# Antibody changes against an RlpA-like protein

The target is an RlpA-like double-psi beta-barrel domain-containing protein from Agaricomycetes: MYALNAFFLFFVSMLVSGYAAPIRGGTGEATYYATGLGACGGVSHNTDFIVAVSLPIFNGFPGAGKNSNKNPICGKKLTAHYQGKDVTVTVVDSCPGCAKNDIDLSPSAFEKLAPLGKGRLSGVKWTLG

The starting antibody Fv: VH: EVQLVESGGGLVQPKGSLKLSCAASGFFFRYQEMNWVRQAPGKGLEWVARIEKKARLYVTYYADSVKDRFTISRDDSQSMLYLQMNNLKTEDTAMYYCVRTVPYYWGQGTSVTVSS VL: DIQMTQSPASLSASVGETVTITCRASGNVRDLLAWFQQKQGKSPQLLVYNANKLADGVPSRFSGSGSGTQYSLKINSLQPEDFGSYYCQHSFKLPSTFGGGTKLEIK

Modelled complex:
Amino acid sequence: MYALNAFFLFFVSMLVSGYAAPIRGGTGEATYYATGLGACGGVSHNTDFIVAVSLPIFNGFPGAGKNSNKNPICGKKLTAHYQGKDVTVTVVDSCPGCAKNDIDLSPSAFEKLAPLGKGRLSGVKWTLG
Amino acid sequence: EVQLVESGGGLVQPKGSLKLSCAASGFFFRYQEMNWVRQAPGKGLEWVARIEKKARLYVTYYADSVKDRFTISRDDSQSMLYLQMNNLKTEDTAMYYCVRTVPYYWGQGTSVTVSS
Amino acid sequence: DIQMTQSPASLSASVGETVTITCRASGNVRDLLAWFQQKQGKSPQLLVYNANKLADGVPSRFSGSGSGTQYSLKINSLQPEDFGSYYCQHSFKLPSTFGGGTKLEIK
């Protein structure tokens, strides 16, 4: 959250395409996908725990610019909660067809929350940071 | 139970066309990227084409050997994957598999023979 | 494009032996590597994903290892049902190429 001086926040807001609202979390659906080349320019790699977030979250993150590979959200940790289970994942991608608070997890990350046969989980609460 | 059932294979002459279908059931097809993989008789596996899910805007990819001749498509309302094959060559003779990659599941395949 | 070089192309072994099959990628595939078993006349079946994760229902005598450009599938205490062909495939980027395969035959 922004506990910054108003003067400093004003400068930061001028550098990003408009959102003062902190992107700290949301509640939505979770799905999974085959990992590959992502919007952050690389492949998630040596962890099994990665996530794609919606375009509103990805493009609205403070400091997002034209080059998606340079988006400050890239590499940020996201913790998802579902029915008493948690998984912490790294943001590596965007999901252009997702609703705002939906997340698309690597299969191993999804499996920390529920069996893959569920296909989709409703009411997944997640936080950035 | 997960099922992937391919159909539409057969014998076709060079420069002919054929459309393969794959009926999917037992999983949420619309959330899955899908692929075609082929295996020529007595040979190894060759990836042919991929189509992304709706969340990835249905982007398509092709192996160089089939680019501009084959078209992958899908119908999420019917849980169907397709491969339109045009200007077929004898080198396209193979068993064609419908493949879900997450988690991996392979159909039983449909055989295509391109021969005079 | 990343090419997968799989070795050996064929391998003879007896029941009870331990065998190792290798795949070398022409570029780093970041552990996004799967192993498949194909028995004669059947479609391939997943054995290992993400380099070292065993697929559901696969016996623990199978294991995957490696990182970067070098990956291996190990089969401990070979059983009669393990004979067939084995393929690696990367999913790091497209094209998602396969190794050339290893035919495992009974000695």

The site includes strand residues Tyr32, Asp93 and Asp104, loops around Tyr33, His45, Pro96 and Arg120, and a helix bearing Lys118. Antibody residues carry the prefix VH or VL, and all others are the target's. Numbering is sequential along each chain.

None of these antibodies has been made or tested, so all structures and outcomes are predictions.

## VH F28Y and R56W

Is this mutant predicted to outperform the starting design?

Result: Yes, and it becomes the running best. In CDR-H2, VH Arg56 packs on Tyr33 and forms salt bridges with Asp93 and Asp104. Tryptophan gives up the bridges but hydrogen-bonds to Asp104 and spreads across Tyr33, Ala52, Cys95 and Pro96. In CDR-H1, VH Tyr28 meets Lys118 as phenylalanine does. The broader packing is a plausible cause, though neither change is tried alone.

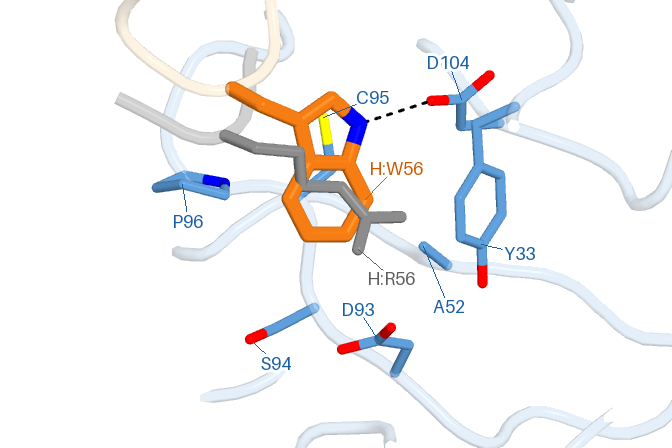
VH R56W, with the old side chain gray, the new one orange, and target residues including Tyr33, Pro96 and Asp104 blue. These views use one predicted model apiece and draw its polar contacts as dashes; the description keeps to bonds found in a majority of the models.

## VH Y31W and Q32M

Is this pair predicted to be beneficial, detrimental or neutral?

Result: Detrimental. Both changes remove hydrogen bonds from CDR-H1: VH Tyr31's to Arg120 and VH Gln32's to Tyr32. The tryptophan rests on Gly119 and Arg120, and the methionine on Tyr32, apparently without making up the loss.

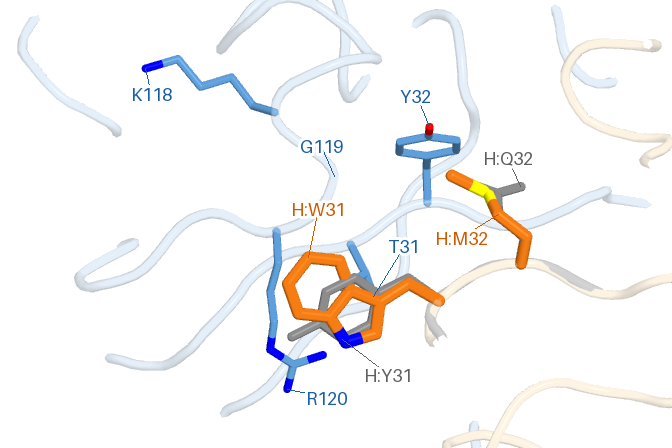
VH Y31W and Q32M near Tyr32, Gly119 and Arg120.

## VH W56Y and V102P

Would this mutant be preferred over the running best?

Result: No, it is predicted to bind far worse, and no reliable complex emerges. Tyrosine may cover less surface than VH Trp56. Proline could distort CDR-H3, where VH Val102 lies against Tyr32, Ala34 and Pro107.

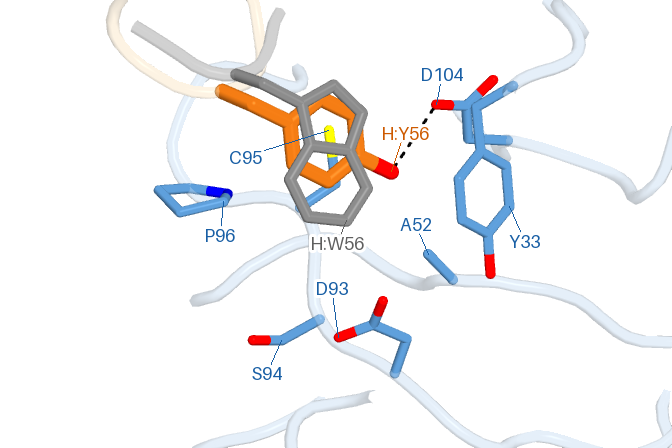
VH W56Y beside Tyr33, Pro96 and Asp104.

## VH Y31L and VL R30Y

Does this mutant outperform the running best in the model?

Result: Yes, by a wide margin, and both changes carry forward. VH Leu31 loses tyrosine's hydrogen bond to Arg120 but packs on Gly119 and Arg120, so that bond appears dispensable. In CDR-L1, VL Tyr30 retains arginine's Val43 contact and backbone hydrogen bond to His45. An uncharged ring may suit the nonpolar valine better, but such similar contacts leave the large gain mostly unexplained.

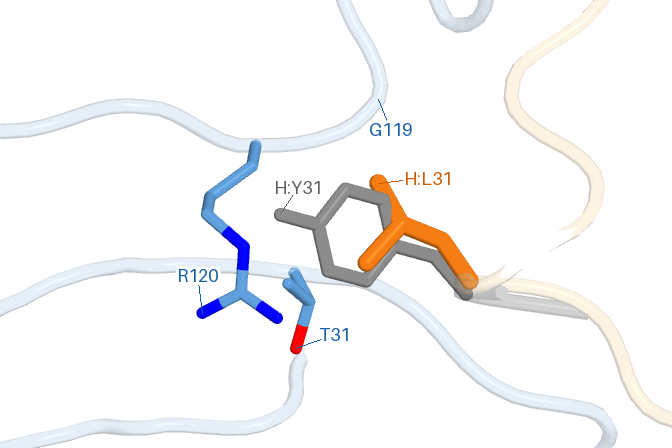
VH Y31L beside Thr31, Gly119 and Arg120.

## VH L31W, K53Q and W56D

Which label fits the prediction: beneficial, detrimental or neutral?

Result: Strongly detrimental, with no dependable binding pose. In CDR-H2, VH Lys53 pairs with Asp104 and hydrogen-bonds to the Tyr32 backbone. Glutamine cannot form that salt bridge, while VH Asp56 would replace a large ring with negative charge near two target aspartates. VH Trp31 adds bulk that may also contribute.

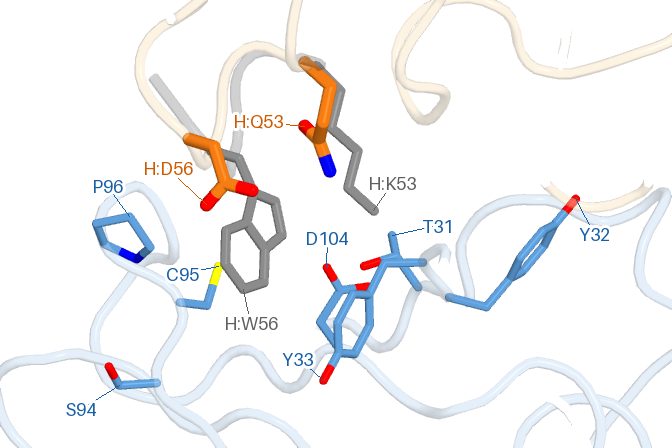
VH W56D and K53Q laid onto the earlier pose, near Tyr32, Tyr33 and Asp104.

## VH L57V, VL L32A and VL Y49I

Would this mutant be favored for engaging the target?

Result: No, the running best is predicted to bind far better. In CDR-H2, VH Val57 keeps leucine's contact with Pro96 but loses Gly97. In CDR-L1, VL Leu32 covers Val43 and His45, whereas alanine only grazes His45. Framework residue VL 49 loses a faint Thr47 contact, and VL Asn50 its hydrogen bond there. Shorter side chains probably leave the interface underfilled.

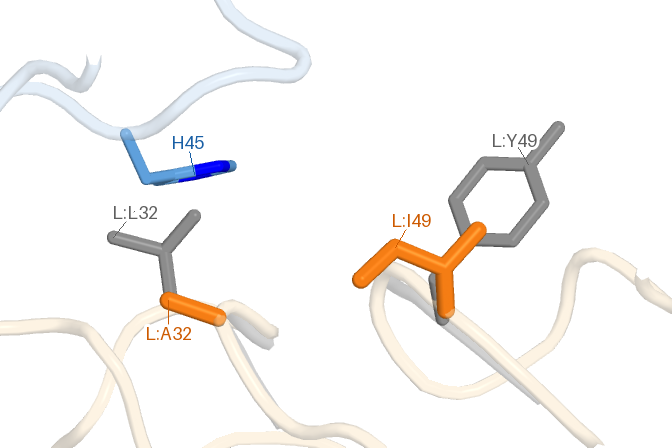
VL L32A and Y49I with His45, the old binder laid onto the new pose.

## VH R30K, L31Y and W56R

Is this mutant expected to outperform the running best?

Result: No, it falls far short. VH Arg56 regains both salt bridges but loses Ala52, Cys95 and Pro96, and VH Tyr31 regains its hydrogen bond to Arg120. Neither residue at VH 30 touches the target consistently. The restored polar bonds seem a poor exchange for nonpolar fit.

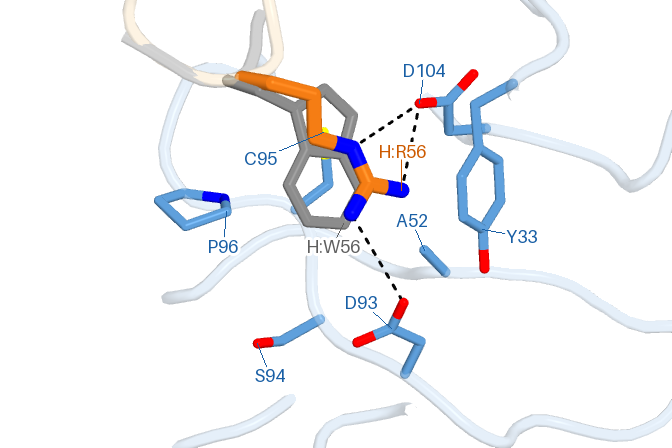
VH W56R among Tyr33, Asp93, Pro96 and Asp104.

## VH L57F and VL L32F

Are these changes computed to be beneficial, detrimental or neutral?

Result: Strongly detrimental. VH Phe57 keeps leucine's partners, Pro96 and Gly97. VL Phe32 adds Thr35, Gly36 and Ser44 to Val43 and His45. Wider contact does not help here, perhaps because the rigid rings crowd the target's loops.

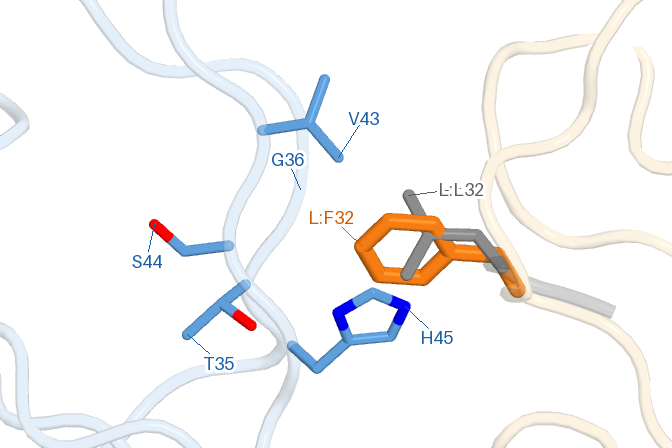
VL L32F near Thr35, Gly36, Val43, Ser44 and His45.

## VL L32R and Y49I

Would this mutant be preferred over the running best?

Result: No, its predicted binding is weaker. VL Arg32 leaves Val43 and His45 to hydrogen-bond with Thr35, and VL Ile49 has no lasting contact. VL Tyr30 and VL Asn50 also lose their interactions with His45. Loosening this loop probably outweighs a new salt bridge between VL Lys53 and Glu111.

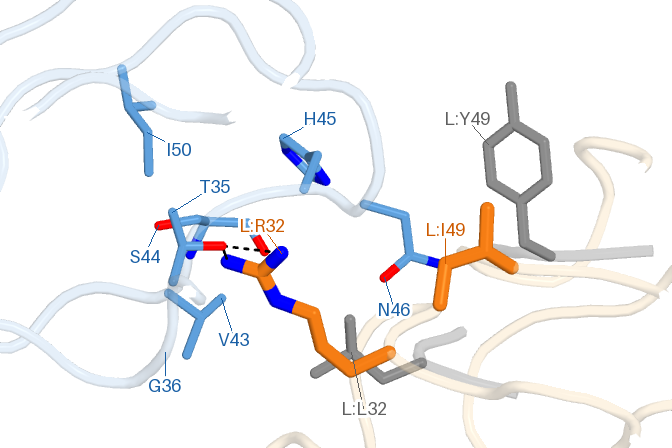
VL L32R and Y49I with Thr35, Val43 and His45.

## VH L31Y and W56R

Does the model have this mutant outperforming the running best?

Result: No, it underperforms badly. VH Tyr31 again bonds to Arg120, and VH Arg56 again trades packing for salt bridges. The two reversions thus cause a large drop without VH R30K, although their separate shares remain unknown.

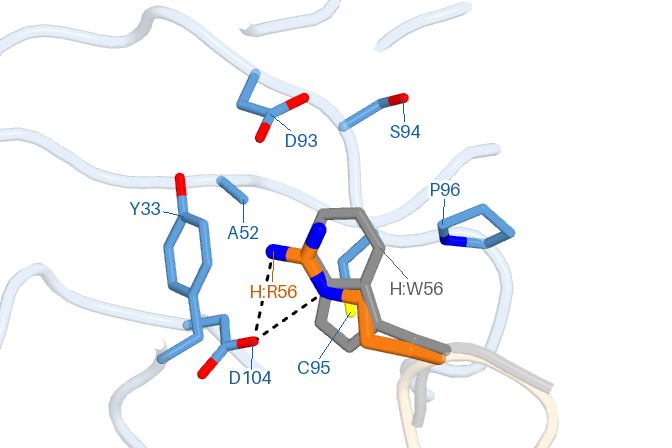
VH W56R beside Ala52, Asp93, Cys95 and Asp104.

## VH L31H and A55L

Is the predicted effect beneficial, detrimental or neutral?

Result: Strongly detrimental. VH His31 keeps Arg120 but loses Gly119. In CDR-H2, VH Leu55 preserves alanine's backbone hydrogen bond with Gly97 and reaches Thr31 and Cys98. Its bulk may displace the loop, since VH Trp56 loses Ala52 and VH Leu57 loses Gly97.

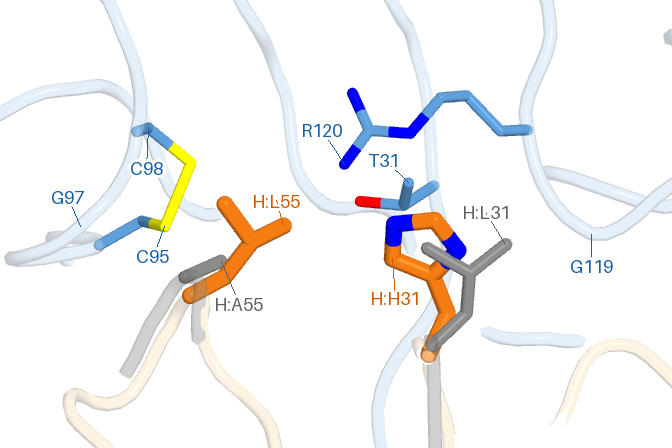
VH A55L and L31H near Thr31, Gly97, Cys98 and Arg120.

## VH Y28K and VL Y49G

Would this mutant be favored for engaging the target?

Result: No, the two designs are predicted to bind about equally, and the running best stays. VH Lys28 still packs on Lys118 and adds hydrogen bonds to the Gly117 and Lys118 backbone. VL Gly49 drops a marginal Thr47 contact, and VL Asn50 loses its hydrogen bond there. Either both positions are tolerant or the effects cancel.

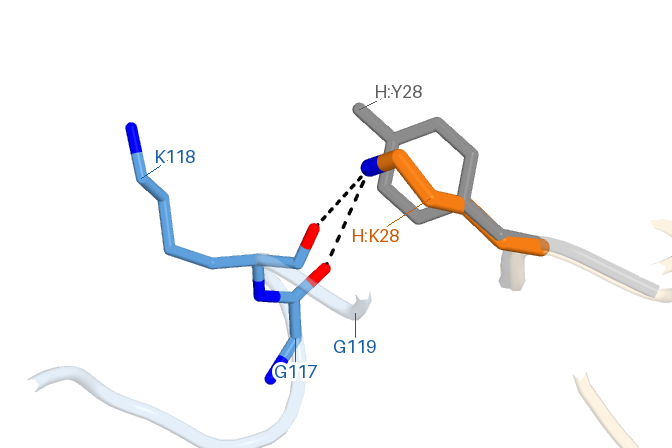
VH Y28K beside Gly117, Lys118 and Gly119.

## VH Y28R, E33M and L57Q

Is this mutant predicted to outperform the running best?

Result: No, it does far worse and cannot be placed reliably. Methionine cannot make VH Glu33's hydrogen bond from CDR-H1 to the Ala34 backbone, and VH Gln57 would bring a polar group to Pro96. These are likelier causes than VH Arg28, given that lysine appears tolerated there.

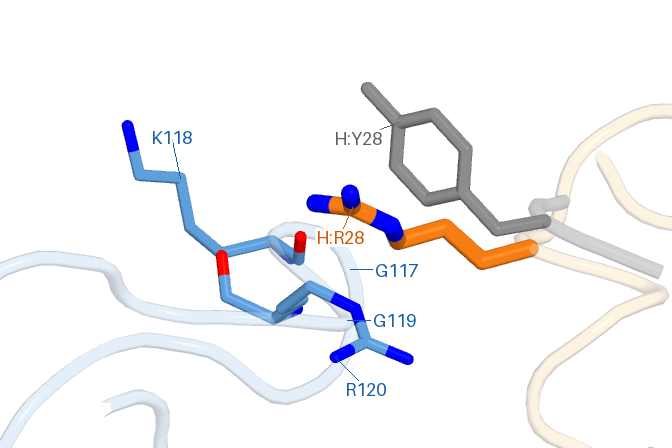
VH Y28R laid onto the earlier pose, near Lys118 and Arg120.

## VH R30E, VH P103K and VL L94D

How does the prediction label this trio: beneficial, detrimental or neutral?

Result: Beneficial, and all three carry forward. VH 30 and VL 94, in CDR-L3, make no persistent contact before or after. In CDR-H3, VH Lys103 only brushes Leu116, as proline does, while VH Thr101 gains Ala34. The contacts explain little, though VH Glu30 may relieve charge repulsion near Arg120.

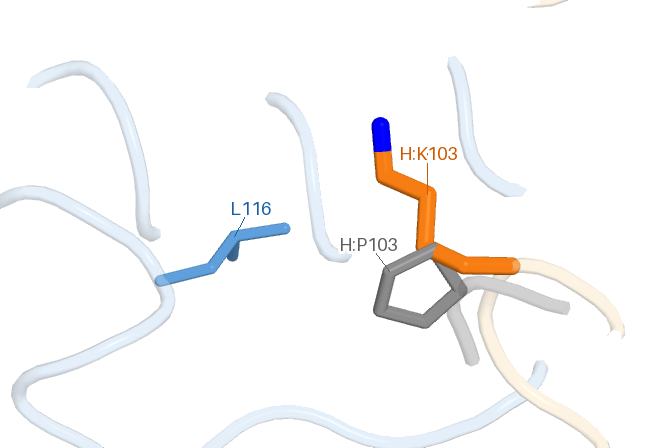
VH P103K beside Leu116.

## VH L57Y and VL Y30F

Would this mutant be preferred over the running best?

Result: No, the running best is expected to bind better. VH Tyr57 keeps Pro96 and Gly97 and adds a hydrogen bond to the Pro96 backbone, but VH Trp56 loses Ala52. VL Phe30 retains tyrosine's contacts. A ring at VH 57 may disturb its neighbor, although the lost VL hydroxyl could also matter.

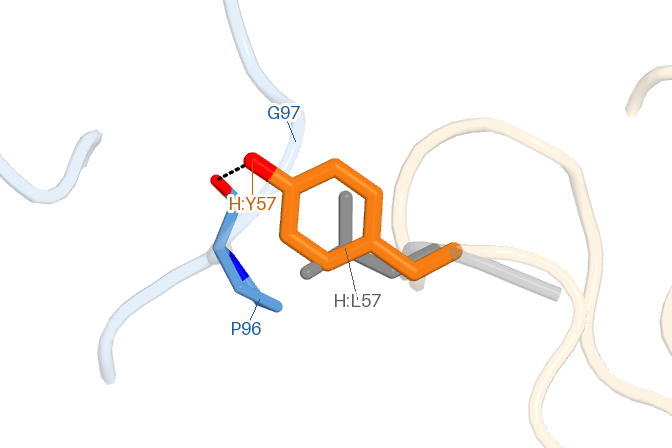
VH L57Y against Pro96 and Gly97.

## VH L31E and VL L32V

Does this mutant outperform the running best in the model?

Result: No, it fares far worse, with no trustworthy pose. VH Glu31 might pair with Arg120, but it would put charge where leucine packs against Gly119. VL Val32 may be too short to span Val43 and His45.

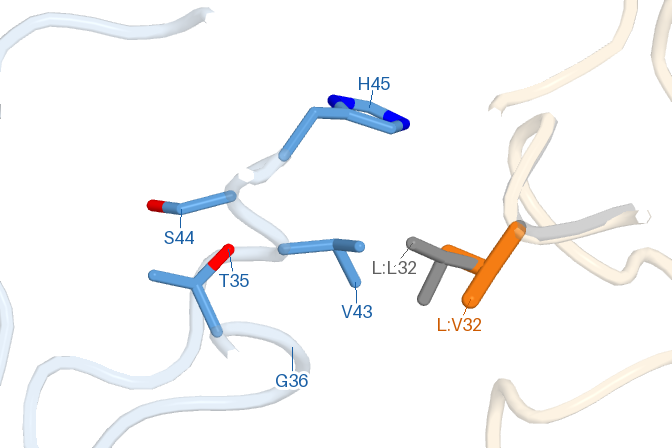
VL L32V laid onto the earlier pose, near Val43 and His45.

## VH K53M, VH W56Y and VL L32Y

Are these changes predicted to be beneficial, detrimental or neutral?

Result: Strongly detrimental, and the binding pose is unresolved. Methionine can make neither of VH Lys53's polar bonds, VH Tyr56 offers a smaller ring than tryptophan, and VL Tyr32 may crowd the His45 loop. Any of these could be responsible.

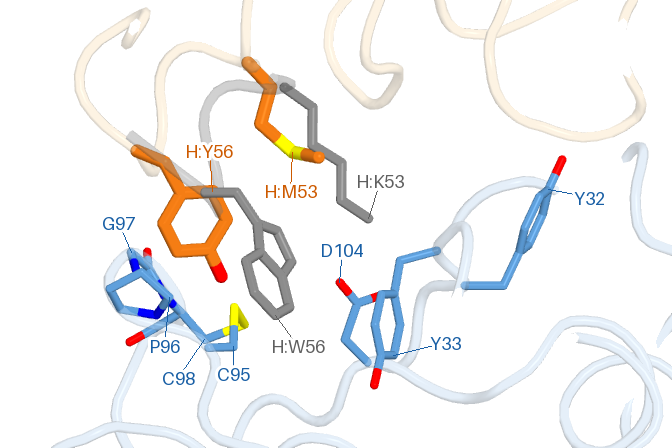
VH W56Y and K53M laid onto the earlier pose, near Tyr32, Pro96 and Asp104.

## What the target wants

The best design overall carries VH F28Y, R30E, Y31L, R56W and P103K with VL R30Y and L94D. It is predicted to bind far better than the start, with a confidently modelled interface.

Its sequence: VH: EVQLVESGGGLVQPKGSLKLSCAASGFYFELQEMNWVRQAPGKGLEWVARIEKKAWLYVTYYADSVKDRFTISRDDSQSMLYLQMNNLKTEDTAMYYCVRTVKYYWGQGTSVTVSS VL: DIQMTQSPASLSASVGETVTITCRASGNVYDLLAWFQQKQGKSPQLLVYNANKLADGVPSRFSGSGSGTQYSLKINSLQPEDFGSYYCQHSFKDPSTFGGGTKLEIK

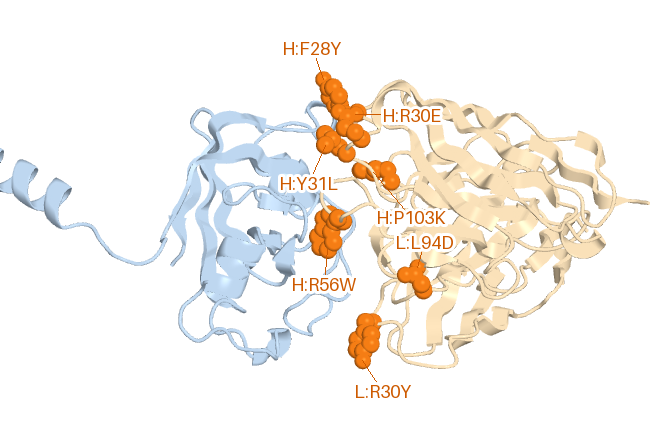
The final complex, with the target pale blue, the binder pale orange and side chains that differ from the start as orange spheres.

Because the changes come in groups, preferences at single positions are inferences. The predictions favor a CDR-H2 with lysine at VH 53 for Asp104, a small residue at VH 55, and tryptophan at VH 56 across Tyr33, Ala52, Cys95 and Pro96.

They also favor medium-sized nonpolar side chains against the target's loops: leucine at VH 31 on Gly119 and Arg120, at VH 57 on Pro96 and Gly97, and at VL 32 on Val43 and His45. Tyrosine at VL 30, glutamine at VH 32 and valine at VH 102 support this arrangement, while VH 28 and VL 49 appear more flexible.

The models argue against shrinking those leucines or replacing them with aromatic or charged residues, removing the charge at VH 53, and trading the tryptophan's packing for salt bridges.